# Editing an antibody Fv against a cellobiose-specific IIB component

The starting design is an antibody Fv that sits across several helices and the adjoining loops of its target, the PTS system cellobiose-specific IIB component from Bacillota. All structures and binding outcomes here are computed predictions, not assay results.

Target sequence: MKKIVLICVAGMSTSLLVSHMRDAAKADNYECEINAYPIANAPNVIPEADIVLLGPQVKYMANKLKTEYPEKLIEAIDMRVYGMIDGKGALAQARRVMGE

Starting design: VH: QVQLVQSGAEVKKPGASVKVSCKASGYTFTDYNMHWVRQAPGQGLEWIGEFLPLFRETNYNEKFKSKATMTVDTSTNTAYMELSSLRSEDTAVYYCASSDDWDLPGLMEYWGQGTLVTVSS VL: DIQMTQSPSSLSASVGDRVTITCSASSSLILLYWYQQKPGKAPKLLIYDASNLASGVPSRFSGSGSGTDYTFTISSLQPEDIATYYCQQYYVAHTTFGQGTKVEIK

Predicted complex (target, then binder):
Amino acid sequence: MKKIVLICVAGMSTSLLVSHMRDAAKADNYECEINAYPIANAPNVIPEADIVLLGPQVKYMANKLKTEYPEKLIEAIDMRVYGMIDGKGALAQARRVMGE
Amino acid sequence: QVQLVQSGAEVKKPGASVKVSCKASGYTFTDYNMHWVRQAPGQGLEWIGEFLPLFRETNYNEKFKSKATMTVDTSTNTAYMELSSLRSEDTAVYYCASSDDWDLPGLMEYWGQGTLVTVSS
Amino acid sequence: DIQMTQSPSSLSASVGDRVTITCSASSSLILLYWYQQKPGKAPKLLIYDASNLASGVPSRFSGSGSGTDYTFTISSLQPEDIATYYCQQYYVAHTTFGQGTKVEIK
């Protein structure tokens, strides 16, 4: 069971994106756990994640986070995927980066 | 070249509201954040908030979330900030500011000329 | 609340002096910018991402620092550098300006 962690600013777009990702996973019978957290939670949630997706307001931290967690898959969410609230696209991005 | 042109000075009585405009040109208005910043006479810069057209979201400084309302009109590339329930301490120059770089959030490379709002009885 | 502490609040120096202004942030995961503001004018970007000069900015201006502590330097103060200087931090959808440093020639 894969753990997909989003590090994003809390808000309607993040909540809808997570909900749409969960819907896409259910539609594909893909067993995963998808949750979003603020950056303050990063030390507690990144170690347990199979992949970390960064929201646009957190994207600027990507290189620093990759340095702090060199064994983790950490990627910025495609800007248009986030803006369009494309849960299917975001899930597909996560699975592609994980090699699935 | 990027330009931000703001509406003219306003004089208001306490309790009124005011709507400041900021017309943008020279970049893709709908792709980049617009910030609003105020400066009371003799004081420093205070960030009011930002409008994120791409995400249809607004981030307010908590101090101003009940005072300011930020909107945009994408058909005219114009940002607006409405201040409600004006008080004398709202007297300030109000700036709009933006950039055209997604990798440097918060950057304010382009500034409007400022709009003086004076609140006096 | 995100805090940004800038010091000093004002300084007076002679032409040719090295001037140093500091900013301390409440978090180490920030972007930091420096602005110059002359009376009656909008702020002007000088330095982005702590240490990069904006286009057209003289090389006597520089920035350094990482984590929570940042420094802005004018290597040789010129008369046209009389202004108020502000740092700005960006931290996850929030922006905070320092209180400003007024620079004067004595």

Binder residues carry H: for the heavy chain or L: for the light chain, and target residues have no prefix. Numbering is sequential along each chain.

In CDR-H2, H:L54 rests on M79, H:F55 covers P56, Y82 and G83, and H:R56 and H:E57 hydrogen-bond to G83 and S13, respectively. CDR-H3 places H:W102 against M79, H:D103 in a salt bridge with K59, and H:P105 against Y60. The light chain gathers around Y60, M61 and K64 and also reaches Q57. This design is the first lead.

## H:L52E and H:D103K

H:L52 only grazes Q57, whereas H:D103 pairs with K59. Introducing glutamate and lysine, respectively, greatly decreases predicted affinity, and the starting design stays. No reliable bound arrangement emerges. Replacing a salt bridge with two facing positive charges is a plausible cause, although the glutamate may contribute.

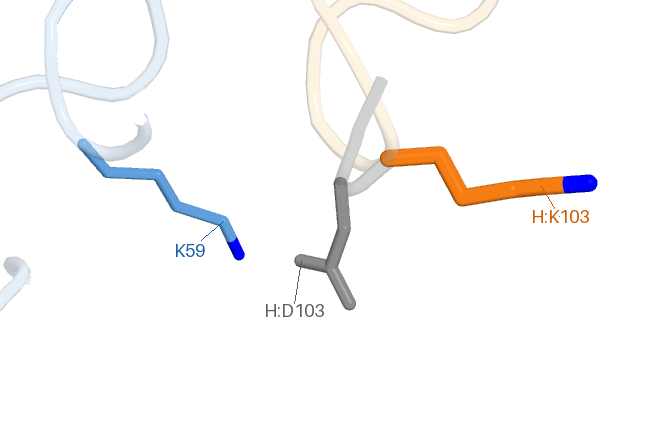
H:D103K beside K59, with the old side chain in gray, the new one in orange and the target in blue. Here and below, any dashes link polar atoms that lie close in one sampled model; some don't hold up in repeat predictions, and the text doesn't count them.

## H:N33S and L:V92A

H:N33, in CDR-H1, has no persistent target contact, and L:V92, in CDR-L3, makes a backbone hydrogen bond to Y60. In silico, this variant's affinity is on par with the current lead's, and neither edit is kept. The serine likewise finds no steady partner, the alanine preserves the bond, and H:F55 gains contact with Q57. A backbone bond can survive a shorter side chain, which may explain the tolerance.

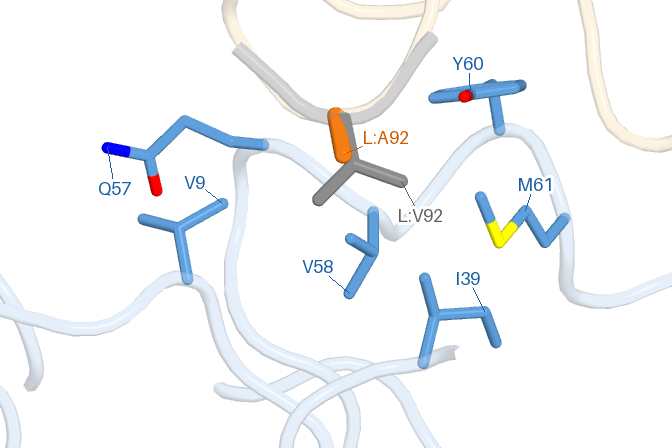
L:V92A among V9, I39, Q57, V58, Y60 and M61.

## L:S28P and L:L31V

Within CDR-L1, L:S28 makes a backbone hydrogen bond to K64 and L:L31 leans on Y60. What these edits produce is weaker predicted binding, so both are dropped. The valine still meets Y60, but the proline loses K64. L:L29 gives up its Y60 bond and M61 contact, while L:I30 now touches both residues. Proline restricts backbone geometry and may reshape the loop, though its effect is not isolated.

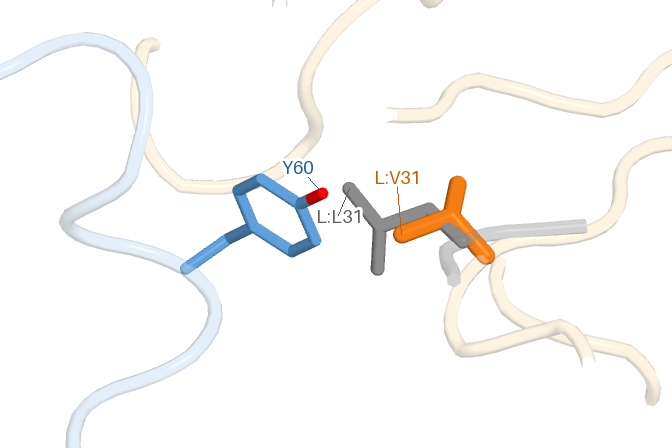
L:L31V next to Y60.

## H:F55I

The H:F55 ring lies over P56, Y82 and G83. If it were replaced by isoleucine, binding would probably improve, and this variant becomes the current lead. The isoleucine contacts P56, Q57 and Y82, and Q57 gains packing from H:L52 while losing it from L:A93. A compact, branched hydrophobe seems to fit this patch better than a flat ring. Reaching Q57 is unlikely to be the whole reason, since phenylalanine does so in the H:N33S and L:V92A variant without benefit.

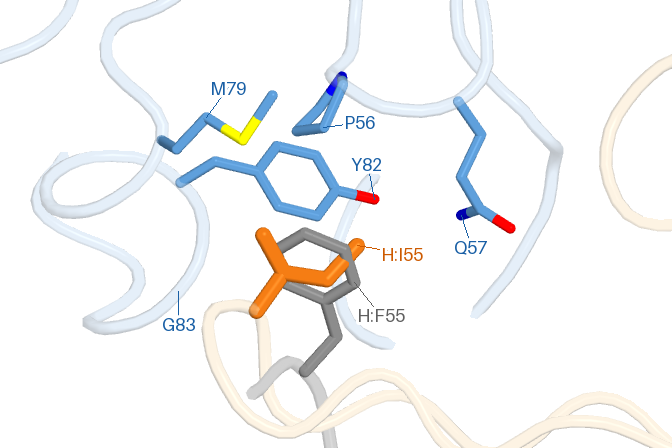
H:F55I with P56, Q57, M79, Y82 and G83.

## H:L52Y and H:I55F

H:L52 now rests on Q57, and H:I55 on P56, Q57 and Y82. When tyrosine and phenylalanine take their places, predicted affinity falls, and the current lead stands. The tyrosine keeps Q57, while the phenylalanine resumes its original packing and adds a backbone hydrogen bond to S13. Further contacts appear elsewhere, so the contacts alone do not explain the decline, but it agrees with the earlier preference for isoleucine.

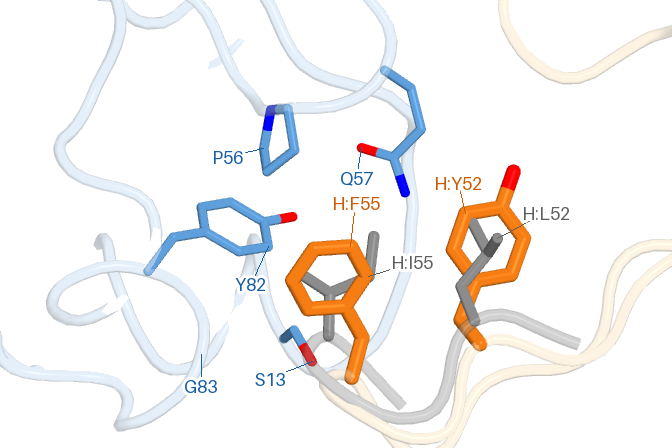
H:I55F and H:L52Y near S13, P56, Q57, Y82 and G83, with the old binder overlaid on the new pose.

## H:L54M

H:L54 sits against M79. Binding is evaluated for methionine here, which neither helps nor hurts in the prediction, and leucine is retained. The new side chain also meets M79, suggesting that either of these similarly sized hydrophobes can supply the contact.

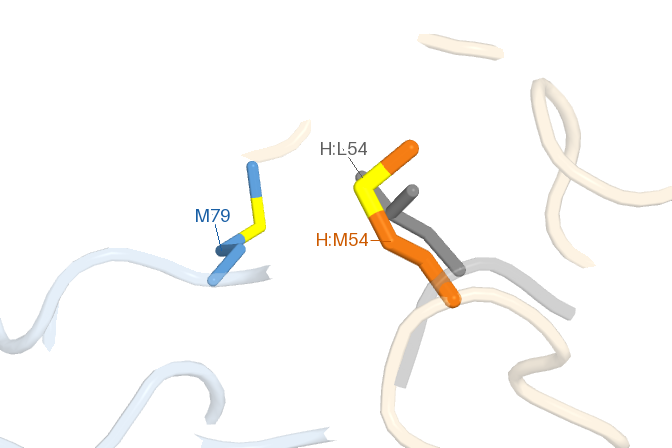
H:L54M beside M79.

## H:I55L and H:D103M

H:I55 covers P56, Q57 and Y82, while H:D103 supplies the charge opposite K59. Introducing leucine and methionine, respectively, sharply decreases modelled affinity, and neither is carried forward. The binder cannot be placed with confidence. Methionine cannot form the salt bridge, which is a likely cause, but leucine's different branching may also matter.

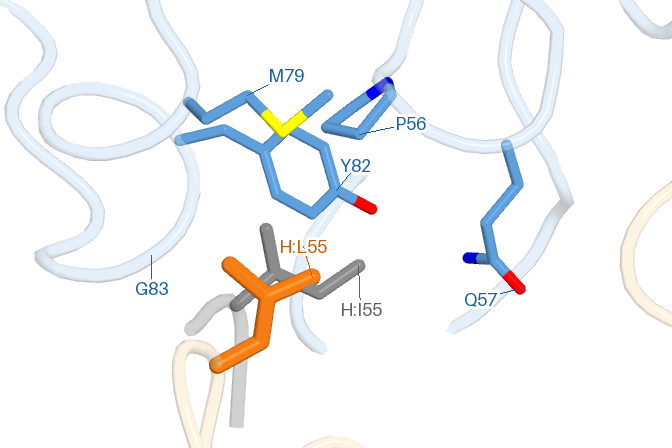
H:I55L, overlaid on the earlier pose, with P56, Q57, M79, Y82 and G83.

## H:D103L

Here the only edit exchanges H:D103, the partner of K59, for leucine. In silico, affinity declines steeply relative to the current lead, which keeps its aspartate. No dependable complex is obtained. Leucine is roughly similar in shape but uncharged, so the carboxylate appears to be what matters. This fits the results for the variants carrying lysine or methionine here.

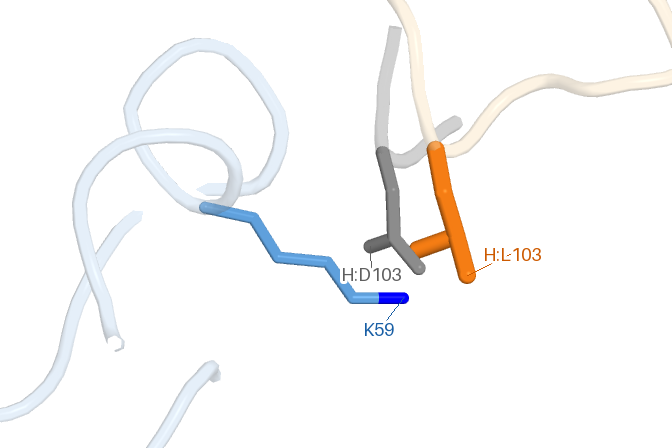
H:D103L, overlaid on the earlier pose, beside K59.

## H:R56Q and L:Y90S

In the current lead, H:R56 only brushes G83 and M84, while L:Y90 lies against Y60. What this pair produces is much weaker predicted binding, and it is set aside. The bound position is too uncertain to assign contacts. Serine probably leaves a gap where the aromatic ring meets Y60, although removing the arginine's charge could play a part.

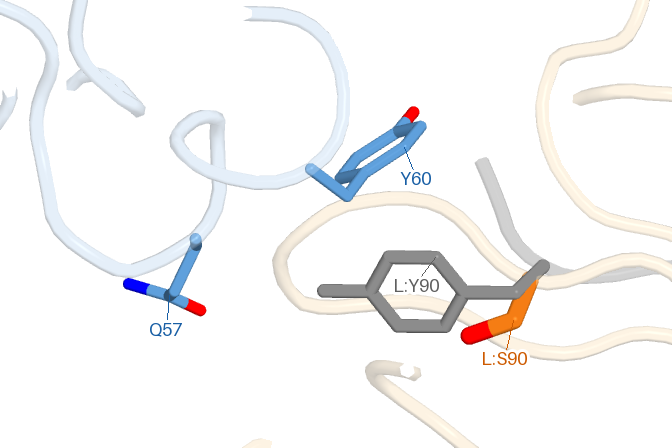
L:Y90S, overlaid on the earlier pose, with Q57 and Y60.

## H:N59D and H:P105V

H:N59 has marginal contact with Q57, and H:P105 presses on Y60. If both edits were made, binding would be expected to suffer severely, so the current lead is unchanged. No convincing pose is found. Losing the proline ring may alter CDR-H3 where it meets Y60, or the added negative charge may be poorly accommodated.

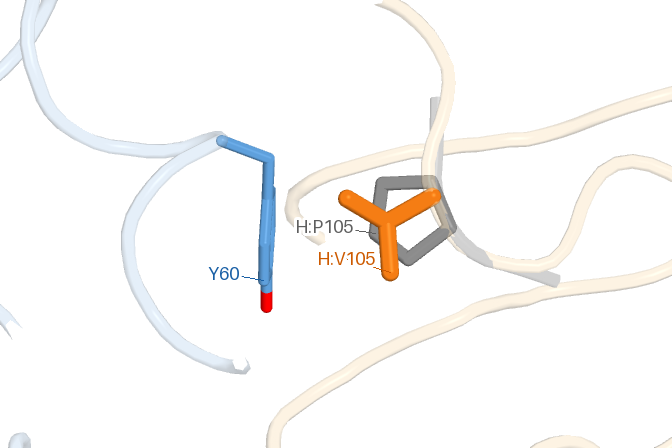
H:P105V, overlaid on the earlier pose, next to Y60.

## L:Y90L and L:Y91W

These neighboring CDR-L3 tyrosines contact Y60 and M61, respectively. When leucine and tryptophan replace them, computed affinity falls a long way, and both tyrosines stay. The variant has no trustworthy placement on the target. Removing one ring while enlarging the next may spoil the loop's fit, but the loss cannot be assigned to either edit.

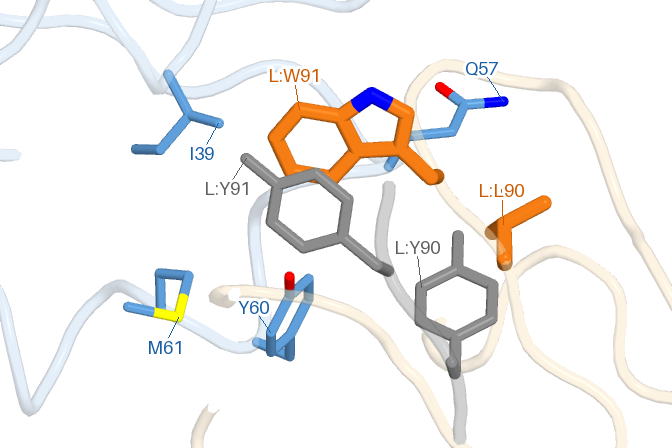
L:Y91W and L:Y90L with I39, Q57, Y60 and M61.

## H:L52W and L:V92A

H:L52 touches Q57, and L:V92 makes its backbone bond to Y60. Evaluated together, the edits help predicted binding, and both enter the current lead. The tryptophan spans P56 and Q57, the alanine keeps the bond, and H:I55 gains G83. The broad indole plausibly covers this target loop more fully. The earlier neutral pair containing L:V92A points toward tryptophan as the source of the gain, though neither edit is tested alone.

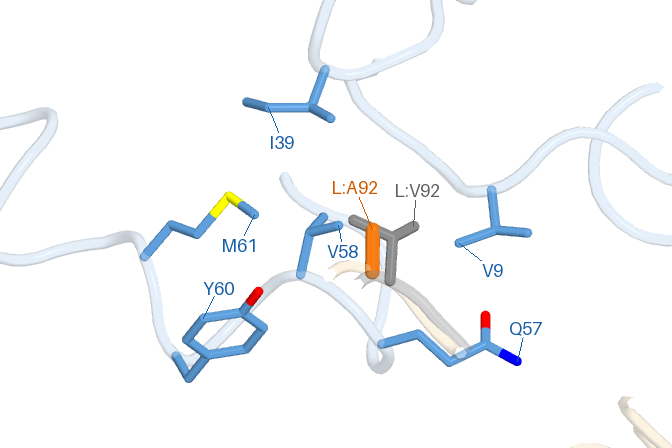
L:V92A surrounded by V9, I39, Q57, V58, Y60 and M61.

## H:I55T

H:I55 now nestles among P56, Q57, M79, Y82 and G83. Introducing threonine greatly decreases predicted affinity, and isoleucine remains. No reliable binding mode is left to inspect. Threonine keeps the branch near the backbone but is smaller and bears a hydroxyl, so this largely nonpolar patch probably needs hydrophobic bulk as well as shape.

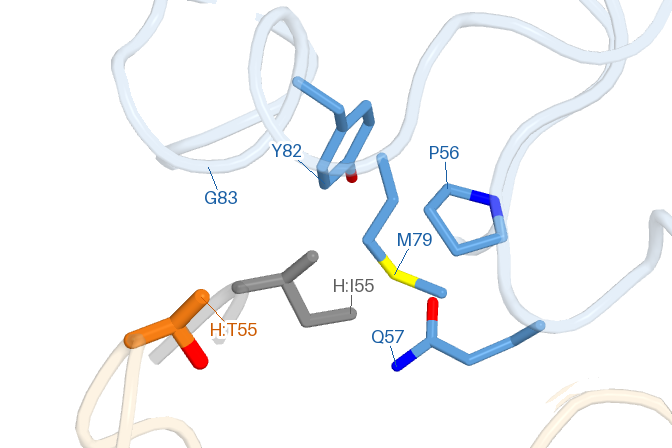
H:I55T, overlaid on the earlier pose, among P56, Q57, M79, Y82 and G83.

## H:P105A

This edit replaces only the proline that rests on Y60. In silico, the variant's affinity drops far below the current lead's, and it is not adopted. Alanine still touches Y60, but H:I55 loses G83 and L:Y91 loses M61. These changes in other loops suggest that proline's rigidity helps position the wider interface, which would also fit the earlier variant containing H:P105V.

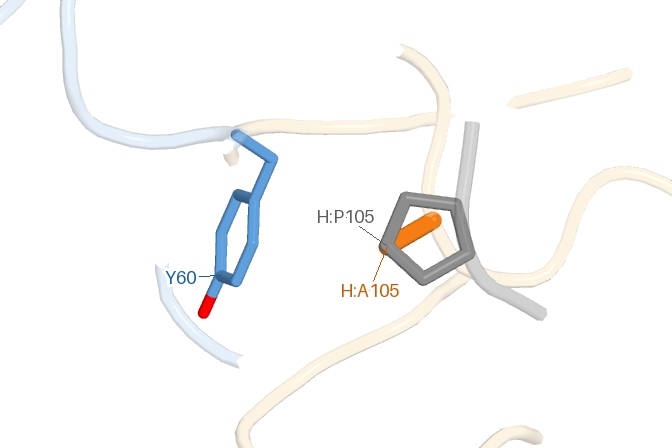
H:P105A beside Y60.

## L:L29Y and L:A93G

L:L29 contacts I39, M61 and K64 and makes a backbone hydrogen bond to Y60, while L:A93 meets V9 and Q57. What these edits produce is tighter predicted binding, and the variant becomes the current lead. The tyrosine keeps the same partners, the glycine only skims V9 and Q57, and L:Y91 loses M61. The contacts do not account for the gain. Tyrosine may cover the helical surface better, or glycine may let CDR-L3 relax.

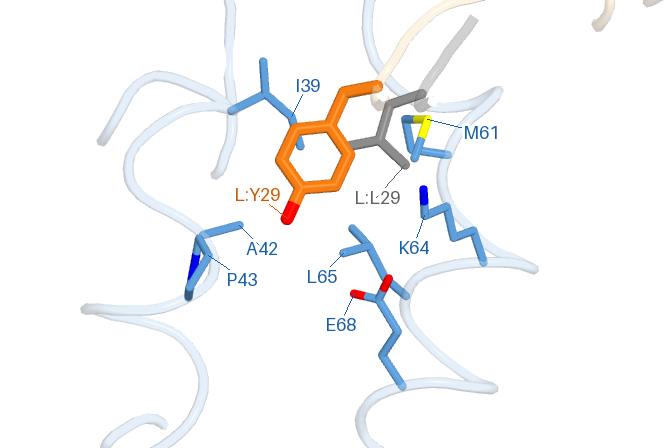
L:L29Y with I39, A42, P43, M61, K64, L65 and E68.

## H:I55V and L:Y29M

H:I55 occupies the patch around P56, Q57 and Y82, and L:Y29 lies on I39, M61 and K64. If valine and methionine were substituted, binding would be expected to weaken, so neither is kept. The valine loses Q57, and the methionine trades I39 for L65 while retaining the Y60 bond. Reduced bulk at either site may outweigh the contacts gained by H:E57 with Y82 and by L:Y91 with M61.

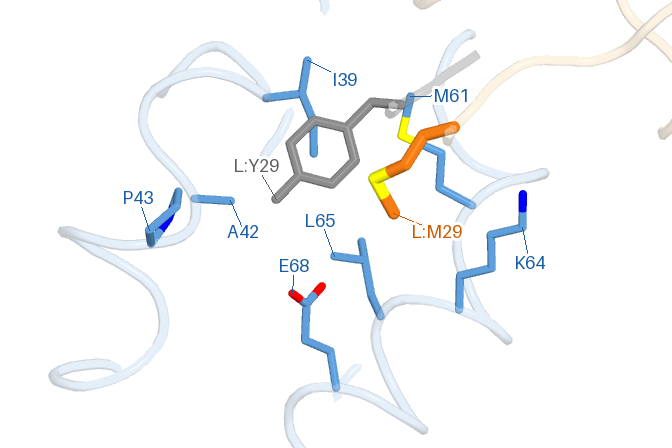
L:Y29M with I39, A42, P43, M61, K64, L65 and E68.

## H:I55M and L:I30T

H:I55 contacts P56, Q57, M79, Y82 and G83, whereas L:I30 scarcely reaches Y60 and M61. When both edits are put into the binder, modelled affinity falls, and the current lead is retained. The methionine keeps only P56 and Y82, the threonine grazes Y60, and L:Y91 regains M61. A flexible, unbranched chain may fill the patch less well than isoleucine, although the threonine could share responsibility.

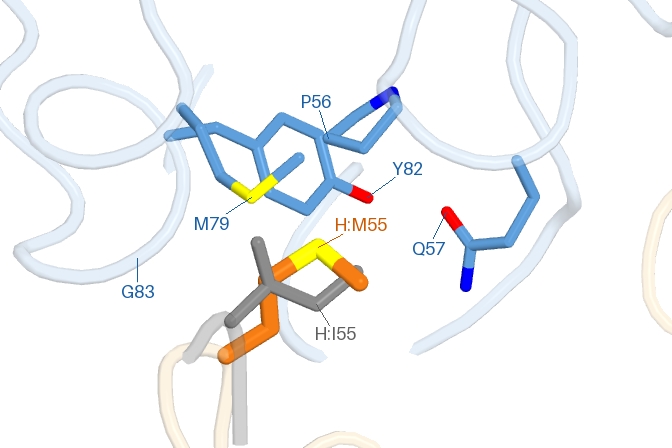
H:I55M among P56, Q57, M79, Y82 and G83.

## The design with H:L52W, H:F55I, L:L29Y, L:V92A and L:A93G

The best design overall carries these five edits. It is predicted to bind far better than the starting design, and its interface is modelled with confidence.

Final design: VH: QVQLVQSGAEVKKPGASVKVSCKASGYTFTDYNMHWVRQAPGQGLEWIGEFWPLIRETNYNEKFKSKATMTVDTSTNTAYMELSSLRSEDTAVYYCASSDDWDLPGLMEYWGQGTLVTVSS VL: DIQMTQSPSSLSASVGDRVTITCSASSSYILLYWYQQKPGKAPKLLIYDASNLASGVPSRFSGSGSGTDYTFTISSLQPEDIATYYCQQYYAGHTTFGQGTKVEIK

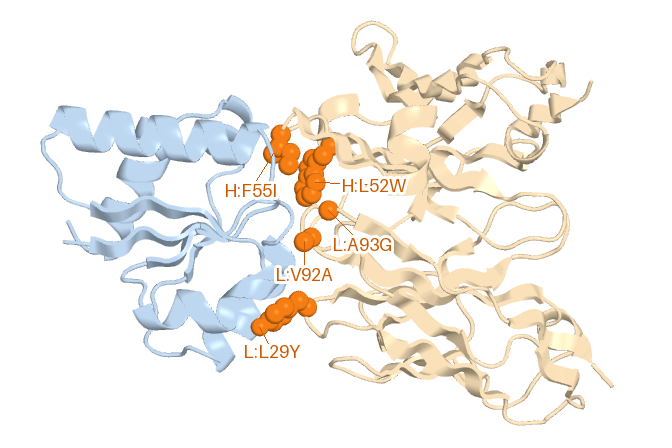
The whole final complex, with the target in pale blue, the binder in pale orange and the side chains that differ from the start as orange spheres.

## What the target wants from a binder

The predictions most clearly favor three heavy-chain features, each supported by a single edit: the negative charge of H:D103 opposite K59, the rigid ring of H:P105 against Y60, and the branched hydrophobe H:I55 in the patch formed by P56, Q57, M79, Y82 and G83. Nearby, M79 accepts leucine or methionine at H:54 and also meets H:W102, while H:E57 hydrogen-bonds to S13.

Paired edits give less specific support for large aromatics at H:52, over P56 and Q57, and at L:29, over I39, M61 and K64, accompanied by small residues at L:92 and L:93. They also favor keeping L:Y90 and L:Y91, along with the backbone hydrogen bonds from L:29 and L:92 to Y60 and from L:28 to K64.

The predictions disfavor removing or reversing the charge at H:103, replacing the proline at H:105, and putting a small polar residue or a phenyl ring at H:55. More tentatively, they argue against proline at L:28. Side chains that fit the surface and preserve loop geometry appear to matter more than added contacts alone.